Edits to a minibinder against Arsenophonus single-stranded DNA-binding protein

The starting design was a 69-residue, three-helix minibinder modelled against the single-stranded DNA-binding protein of Arsenophonus. Nothing was measured in a laboratory; every structure and outcome was a computed prediction.

Target sequence: MSNQNQCNFTGRIGKLDIRYIPSNDIFIPFTTFSLAISKSRKDSNGQWIDETTWINCKAFKKIAEYIEKHAQKGTFVRVTTAYQENKWTDKSGQQRISPEFLVNDIEILGNRKEKITLESQGKLNMPTTSQPTSNPIHQSDFEDQDIPF

Starting binder sequence: QRKFKELYKAIYEAVKRMYREGFDREEIQRLYNMVIEIMKKNEDDMSNEDFYYFYQMLRFLERKLEELQ

Folding the sequences together gives this model.
């Protein structure tokens, strides 16, 4: 019996990295990317502020190829994911866990928003949402790991 | 579908045994080659979850081969 494991997000792609499996036999692409999930809230002074949460996503096979061809830093997407844990033992012997989101489906949303902006008049700025200049990069999320025990 | 979980479990148990008894480079190489073939030949038949687990095993075995040179 399998339990439900589905996490849905919309957000903008940050760092995007494309690799191949295995490095000597380049047959299966995979992509890792960060996804910025932003929301506005009021602070204690009544001012609107934006809060951004970064998640680490991983895609394989056809989904990775699609992202490589059609997406880039800043692309607005909807993803359907499964939560996974990247587990390793660090050099001090402590077990570490890094959350990862395995992408099962992706839809690009940004092109519609940009198309509407351009059609309204050519003097408007392109998408009004600025990407954060920093995103959380966990080296262990992109590095090799010991087998989890 | 269940064949991939069984294949993964068999490889996982072989690795666990080597943690207890010592790593043998020839066996690591054999397991590495086996994982490669499973992933290449079954790409379309594997779920994303099963593929993710084989990918993690592949990276582990690759690192061990580098360590045991």
């Amino acid at each position: 019996m399998s339990n439900q494991n589905q996490c849905n997000f919309t957000g903008r792609i940050g760092k995007l990295d494309i690799r191949y499996i295995p490095s000597n036999d380049i047959f299966i692409p995979f992509t890792t990317f960060s996804l910025a999930i932003s929301k506005s809230r009021k602070d204690s002074n009544g001012q609107w502020i934006d809060e951004t949460t970064w998640i680490n996503c991983k895609a394989f096979k056809k989904i990775a190829e699609y992202i490589e061809k059609h997406a880039q830093k800043g692309t607005f997407v909807r993803v359907t994911t499964a939560y996974q844990e990247n587990k390793w033992t660090d050099k001090s012997g402590q077990q570490r866990i890094s959350p990862e989101f395995l992408v099962n489906d992706i839809e690009i949303l940004g092109n519609r928003k940009e198309k509407i902006t351009l059609e309204s008049q050519g003097k408007l700025n392109m998408p009004t949402t600025s990407q954060p200049t920093s995103n959380p990069i966990h080296q262990s999320d992109f590095e090799d790991q010991d087998i989890p025990f | 579908q269940r064949k991939f979980k069984e294949l993964y479990k068999a490889i996982y148990e072989a690795v666990k045994r080597m943690y207890r008894e010592g790593f043998d480079r020839e066996e690591i190489q054999r397991l590495y080659n086996m994982v490669i073939e499973i992933m290449k030949k079954n790409e379309d038949d594997m779920s994303n979850e099963d593929f993710y687990y084989f990918y993690q095993m592949l990276r582990f075995l690759e690192r061990k081969l580098e360590e045991l040179q």

Binder helix 3 lay across the target's strands. Its Phe51, Tyr52 and Tyr55 gathered around target Phe60, while its Asn48 hydrogen-bonded to target Asn104 and the backbone of target Val103. Helix 2 reached target Pro22, Ile28 and Lys61, and helix 1 met the C-terminal tail at target Ile147 to Phe149. Each mutant was made from, and compared with, the best design so far. Edits always refer to the binder.

1. p.Tyr12Leu changed a helix 1 residue that packed against target Ile147 and Phe149 and hydrogen-bonded to the backbone of target Pro148. The predicted binding outlook was neutral, and the edit was not kept. Leucine only grazed target Pro148, while binder Glu62 gained a hydrogen bond to target Ser23. This hold on the tail seemed dispensable.

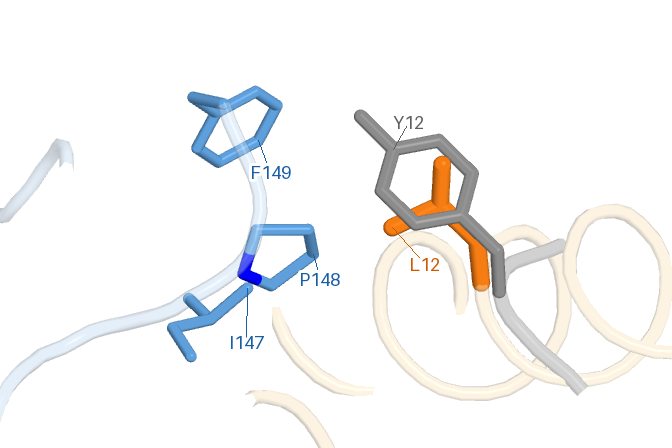
The p.Tyr12Leu site with target Ile147, Pro148 and Phe149, coloured as in all close-ups: old side chain gray, new orange, target blue. Throughout, dashed lines are the polar contacts of just the one model drawn; the text goes by what most predictions agree on, which may be fewer bonds.

2. p.Glu49Gln replaced a helix 3 acid that lightly brushed target Gln84 and Leu102. Predicted binding showed a gain, making this the best design so far. The neutral amide hydrogen-bonded to target Gln84, and binder Phe51 picked up target Ile21. Glutamine can donate as well as accept hydrogen bonds, which probably suited its partner.

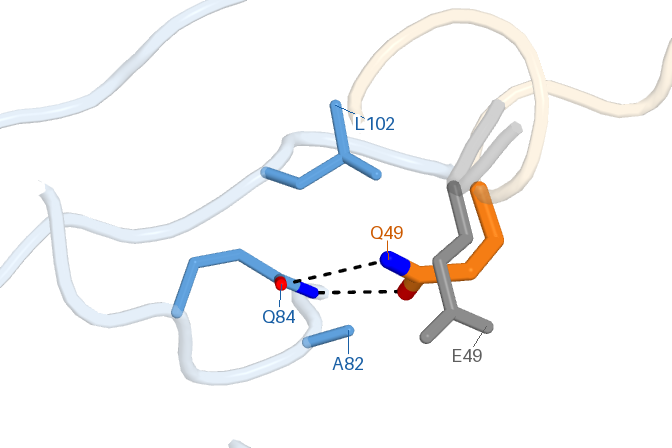
The p.Glu49Gln site with target Ala82, Gln84 and Leu102.

3. p.Lys40Arg altered a helix 2 residue with no persistent target contact. In silico, affinity was essentially unchanged, so lysine stayed. Arginine rested against target Ile26 and the pose shifted, to no evident benefit.

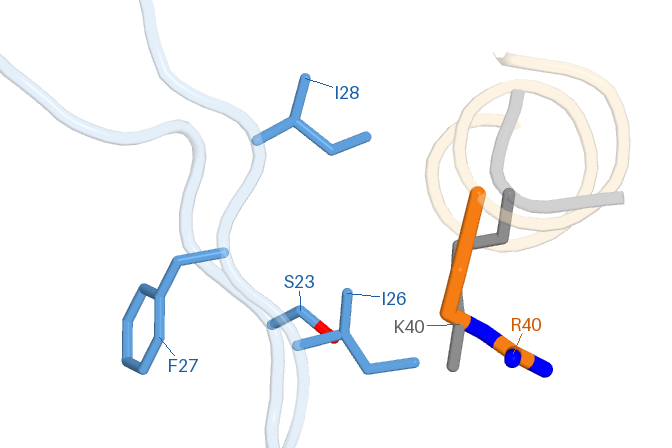
The p.Lys40Arg site with target Ser23, Ile26, Phe27 and Ile28.

4. p.Lys16Tyr + p.Met39Val + p.Lys40Phe + p.Met46Asn spanned helices 1 and 2 and the following loop. Binder Lys16 had skimmed target Gln145, Met39 had skimmed target Ile21 and Ile28, Lys40 had no stable partner, and the Met46 backbone had hydrogen-bonded to target Lys61. The combination was likely a large setback and was discarded. No reliable pose emerged, so neither contacts nor any single edit could account for the loss.

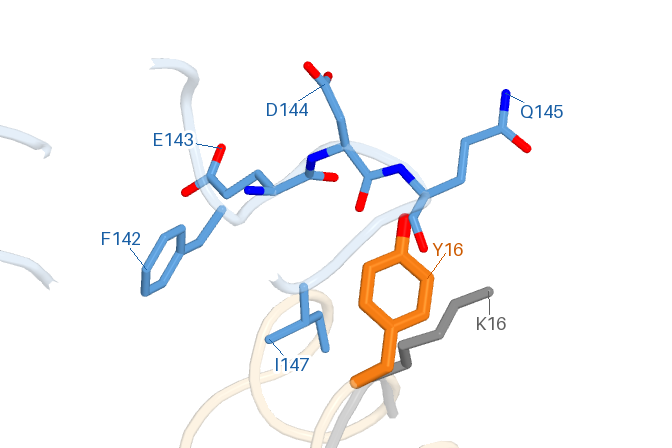
The p.Lys16Tyr site, with the mutant laid onto the earlier pose, near target Phe142 to Gln145 and Ile147.

5. p.Met39Phe enlarged the helix 2 side chain that just reached target Ile21 and Ile28. The outlook for binding was computed as neutral, and methionine stayed. The ring packed against both isoleucines, and in a shifted pose binder Tyr8 and Tyr12 met target Phe142. The extra packing brought no clear reward.

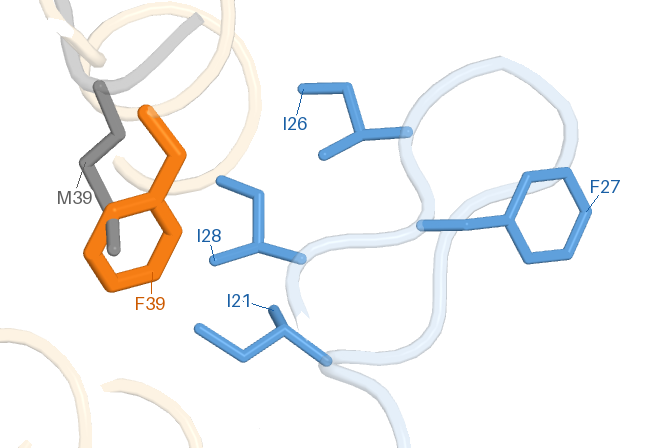
The p.Met39Phe site with target Ile21, Ile26, Phe27 and Ile28.

6. p.Leu58Met changed a helix 3 residue resting on target Pro22. Modelled binding was level with the best design so far, which was retained. The pose shifted and methionine lay against target Ile21 instead, apparently an even trade of hydrophobic contacts.

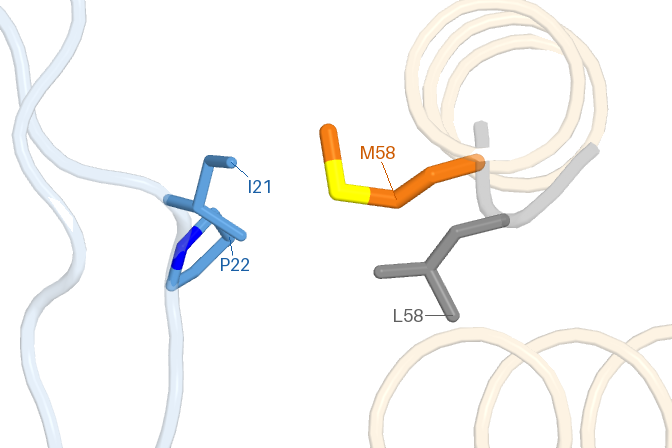
The p.Leu58Met site with target Ile21 and Pro22.

7. p.Tyr52His + p.Met57Tyr altered helix 3. Binder Tyr52 had packed against target Lys58, Phe60, Gln84, Glu100 and Leu102, also hydrogen-bonding to that glutamate; binder Met57 had no lasting contact. In silico, the pair lowered affinity sharply and was dropped. The complex could not be modelled with confidence. Shortening the well-connected tyrosine was a plausible cause, although neither edit was tested alone.

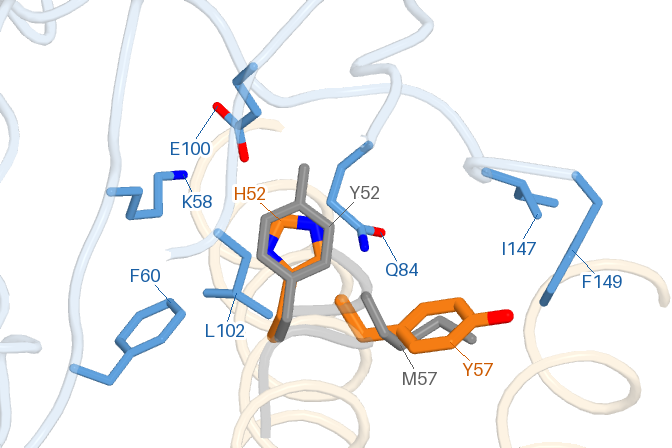
The p.Tyr52His + p.Met57Tyr sites with target Lys58, Phe60, Gln84, Glu100, Leu102, Ile147 and Phe149.

8. p.Val15Ala + p.Asn48Thr + p.Gln49Ser + p.Tyr55Leu shrank four side chains. Binder Val15 had touched target Ile147 and Phe149; Asn48, target Leu102 and Asn104; Gln49, target Gln84; and Tyr55, target Ile21, Phe30, Lys58 and Phe60. The set was a predicted setback and was not adopted. The binder docked differently, with Ala15 on target Phe27, Ser49 hydrogen-bonded to target Asp17 and Thr32, and Thr48 and Leu55 hardly engaged. Removing several anchors together probably undid the original fit.

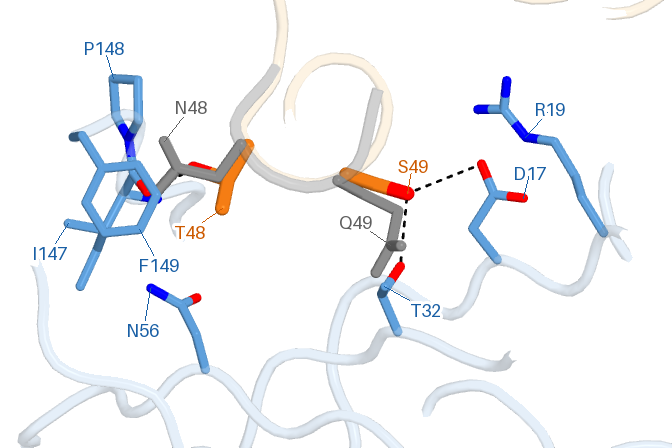
The p.Asn48Thr + p.Gln49Ser sites, with the old binder laid onto the new pose, near target Asp17, Arg19, Thr32 and Asn56.

9. p.Tyr55Ile removed the helix 3 ring lying against target Ile21, Phe30, Lys58 and Phe60. The predicted binding outlook was negative, so tyrosine stayed. Isoleucine kept only target Ile21 and Phe60, and binder Phe51 lost target Ile21. A branched aliphatic side chain may have fitted less well than a flat ring reaching target Phe30.

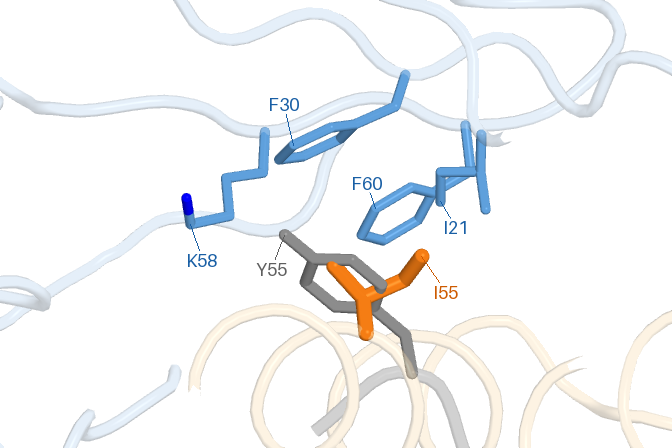
The p.Tyr55Ile site with target Ile21, Phe30, Lys58 and Phe60.

10. p.Ile36Asn + p.Lys40Arg + p.Tyr55Leu + p.Phe60Val affected helices 2 and 3. Binder Ile36 had grazed target Pro22, Lys40 had been free, Tyr55 had occupied the patch around target Phe30, and binder Phe60 had rested on target Phe149. Computed binding showed a large loss, and the mutant was set aside. No dependable pose was found. Losing the ring at position 55 may have contributed, as the preceding mutant suggested.

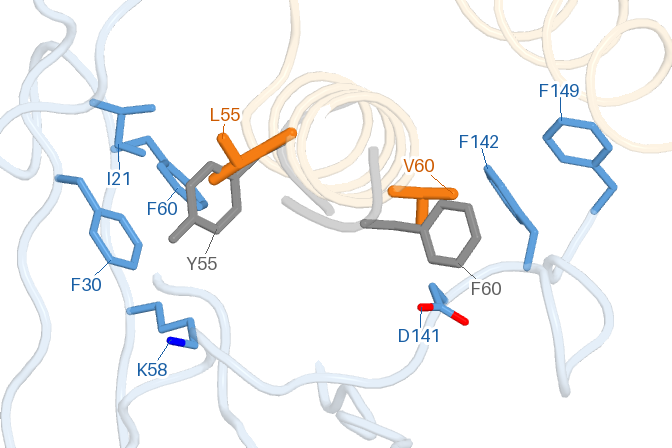
The p.Tyr55Leu + p.Phe60Val sites with target Ile21, Phe30, Lys58, Phe60, Phe142 and Phe149.

11. p.Phe60Leu trimmed the helix 3 residue touching target Phe149. In silico, affinity hardly changed, and the edit was not carried forward. The pose shifted: leucine met target Phe142, while binder Lys5 and Tyr8 took up target Phe149 and Ile147, respectively. The tail seemed able to settle in several comparable ways.

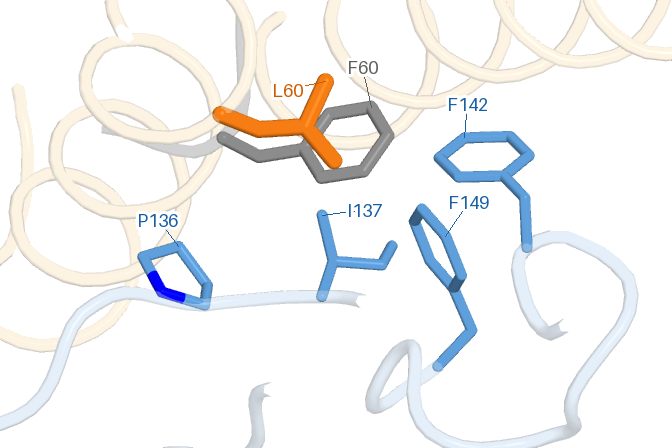
The p.Phe60Leu site with target Pro136, Ile137, Phe142 and Phe149.

12. p.Asn48Met replaced the helix 3 amide that packed against target Leu102 and hydrogen-bonded to target Asn104. It was likely a setback and was not kept. Methionine touched target Phe60, Lys61, Ile63 and Leu102, but the hydrogen bond was gone. Broader packing apparently could not replace a well-placed polar group.

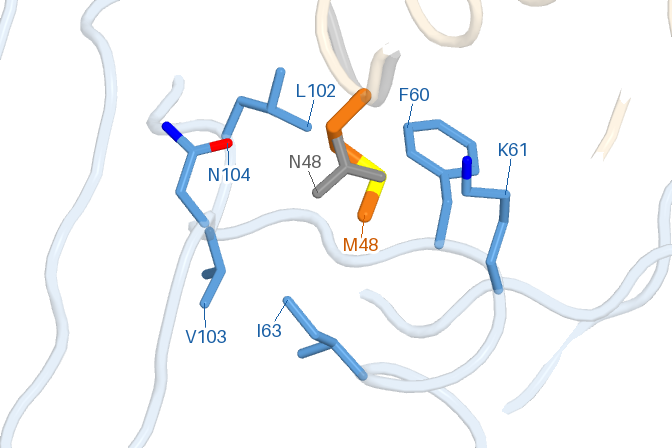
The p.Asn48Met site with target Phe60, Lys61, Ile63 and Leu102 to Asn104.

13. p.Tyr55His put a smaller ring in place of the tyrosine touching target Ile21, Phe30, Lys58 and Phe60. The predicted binding outlook was positive, and this became the best design so far. Histidine lost target Lys58 but, unlike isoleucine, kept target Phe30 along with Ile21 and Phe60. Binder Tyr8 also gained target Phe142. A flat ring appeared to suit the patch, though the contacts did not clearly explain the advantage over tyrosine.

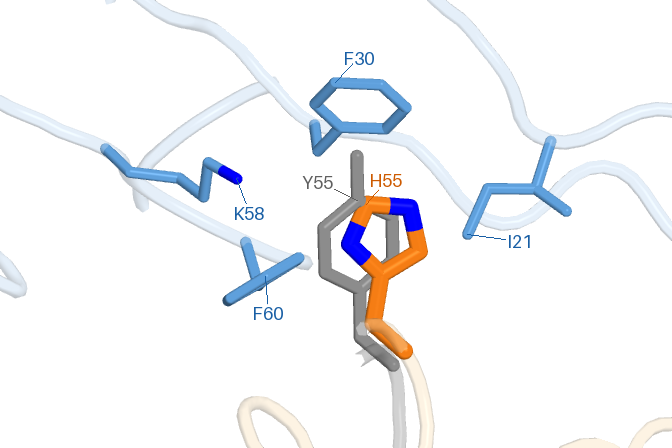
The p.Tyr55His site with target Ile21, Phe30, Lys58 and Phe60.

14. p.Glu43Val + p.Arg59Glu changed two charged residues. Binder Glu43, in helix 2, had packed against target Lys61 and hydrogen-bonded to it through its backbone; binder Arg59, in helix 3, had sat near the like-charged target Lys58. Modelled binding improved, and both edits were carried forward. Val43 preserved the old contacts and added target Ile28, while Glu59 formed a salt bridge with target Lys58. Hydrophobic packing and relief of repulsion could each have helped; they were not separated.

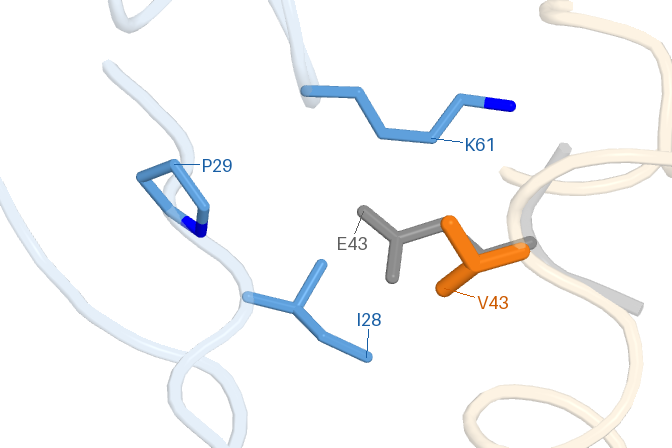
The p.Glu43Val site with target Ile28, Pro29 and Lys61.

15. p.Ala14Asp + p.Met39Phe + p.Lys40Arg + p.Phe51Met involved all three helices. Binder Ala14 had lacked a partner, and Met39 had touched target Ile21. Binder Lys40 had by now met target Ile26 and formed a salt bridge with target Asp25, while binder Phe51 had contacted target Ile21, Ile28, Phe60 and Lys61. In silico, affinity rose, and all four edits were kept. In a shifted pose, Phe39 covered target Ile21 and Ile28, Met51 retained target Phe60 and Lys61, Arg40 kept only target Ile26, and Asp14 stayed unengaged. The slimmer methionine may have made room for the new ring, but no edit could be credited alone; those at 39 and 40 had each been neutral on an earlier design.

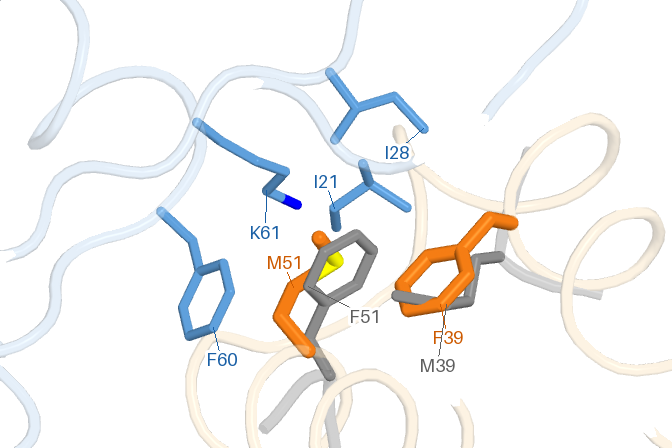
The p.Phe51Met + p.Met39Phe sites with target Ile21, Ile28, Phe60 and Lys61.

16. p.Phe4Ile + p.Glu6Met changed two helix 1 residues without regular target contacts. The pair was likely a wash and was not adopted. Although the pose shifted, neither new side chain engaged the target, consistent with positions outside the interface.

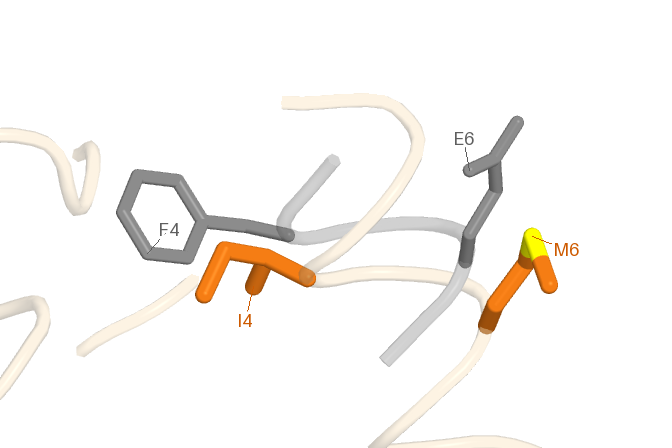
The p.Phe4Ile + p.Glu6Met sites, with no target residue close enough to be drawn.

17. p.Tyr12His + p.Asn48Gly + p.Gln56Glu + p.Leu58Lys altered helices 1 and 3. Binder Tyr12 had hydrogen-bonded to the backbone of target Phe142 to Asp144; Asn48, to target Val103 and Asn104; and Gln56, to the backbone of target Glu85. Binder Leu58 had rested on target Pro22. The predicted binding outlook was strongly negative, and the mutant was discarded. In a different pose, His12 met target Phe27, Glu56 lay against target Ile21, Phe30 and Phe60, and binder Gly48 and Lys58 had no stable partners. Loss of the Asn48 amide probably contributed, though the other edits may also have mattered.

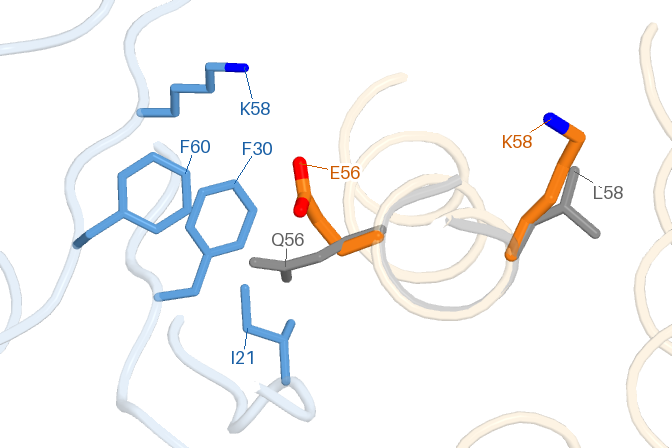
The p.Gln56Glu + p.Leu58Lys sites, with the old binder laid onto the new pose, near target Ile21, Phe30, Lys58 and Phe60.

The overall best was mutant 15, carrying p.Ala14Asp + p.Met39Phe + p.Lys40Arg + p.Glu43Val + p.Glu49Gln + p.Phe51Met + p.Tyr55His + p.Arg59Glu. Its interface was confidently modelled, and its predicted binding far surpassed that of the starting design.

Final binder sequence: QRKFKELYKAIYEDVKRMYREGFDREEIQRLYNMVIEIFRKNVDDMSNQDMYYFHQMLEFLERKLEELQ

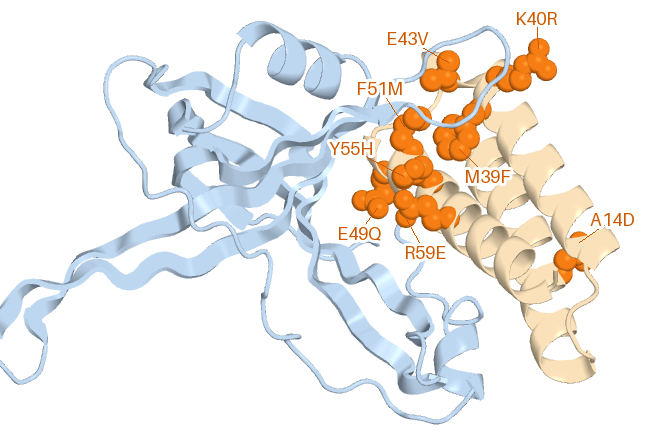
The whole final complex, with the target pale blue, the binder pale orange and side chains differing from the start as orange spheres.

The predictions favored an interface carried by binder helix 3. They preferred amides at position 48, facing target Val103 and Asn104, and at 49, facing target Gln84. At 55 they favored a flat ring, best of all histidine, against target Ile21, Phe30 and Phe60. Tyrosine at 52, spanning target Phe60 and Glu100, appeared worth preserving, although it was never changed alone.

Support from combined edits extended to hydrophobic residues at binder positions 39, 43 and 51, covering target Ile21, Ile28 and Phe60. It also extended to an acid at 59 near target Lys58, although that salt bridge was not among the final contacts. Tail contacts varied readily and tolerated leucine at binder position 12 or 60. The predictions argued against an aliphatic residue at 55, giving up the amide at 48, and removing several anchoring side chains at once.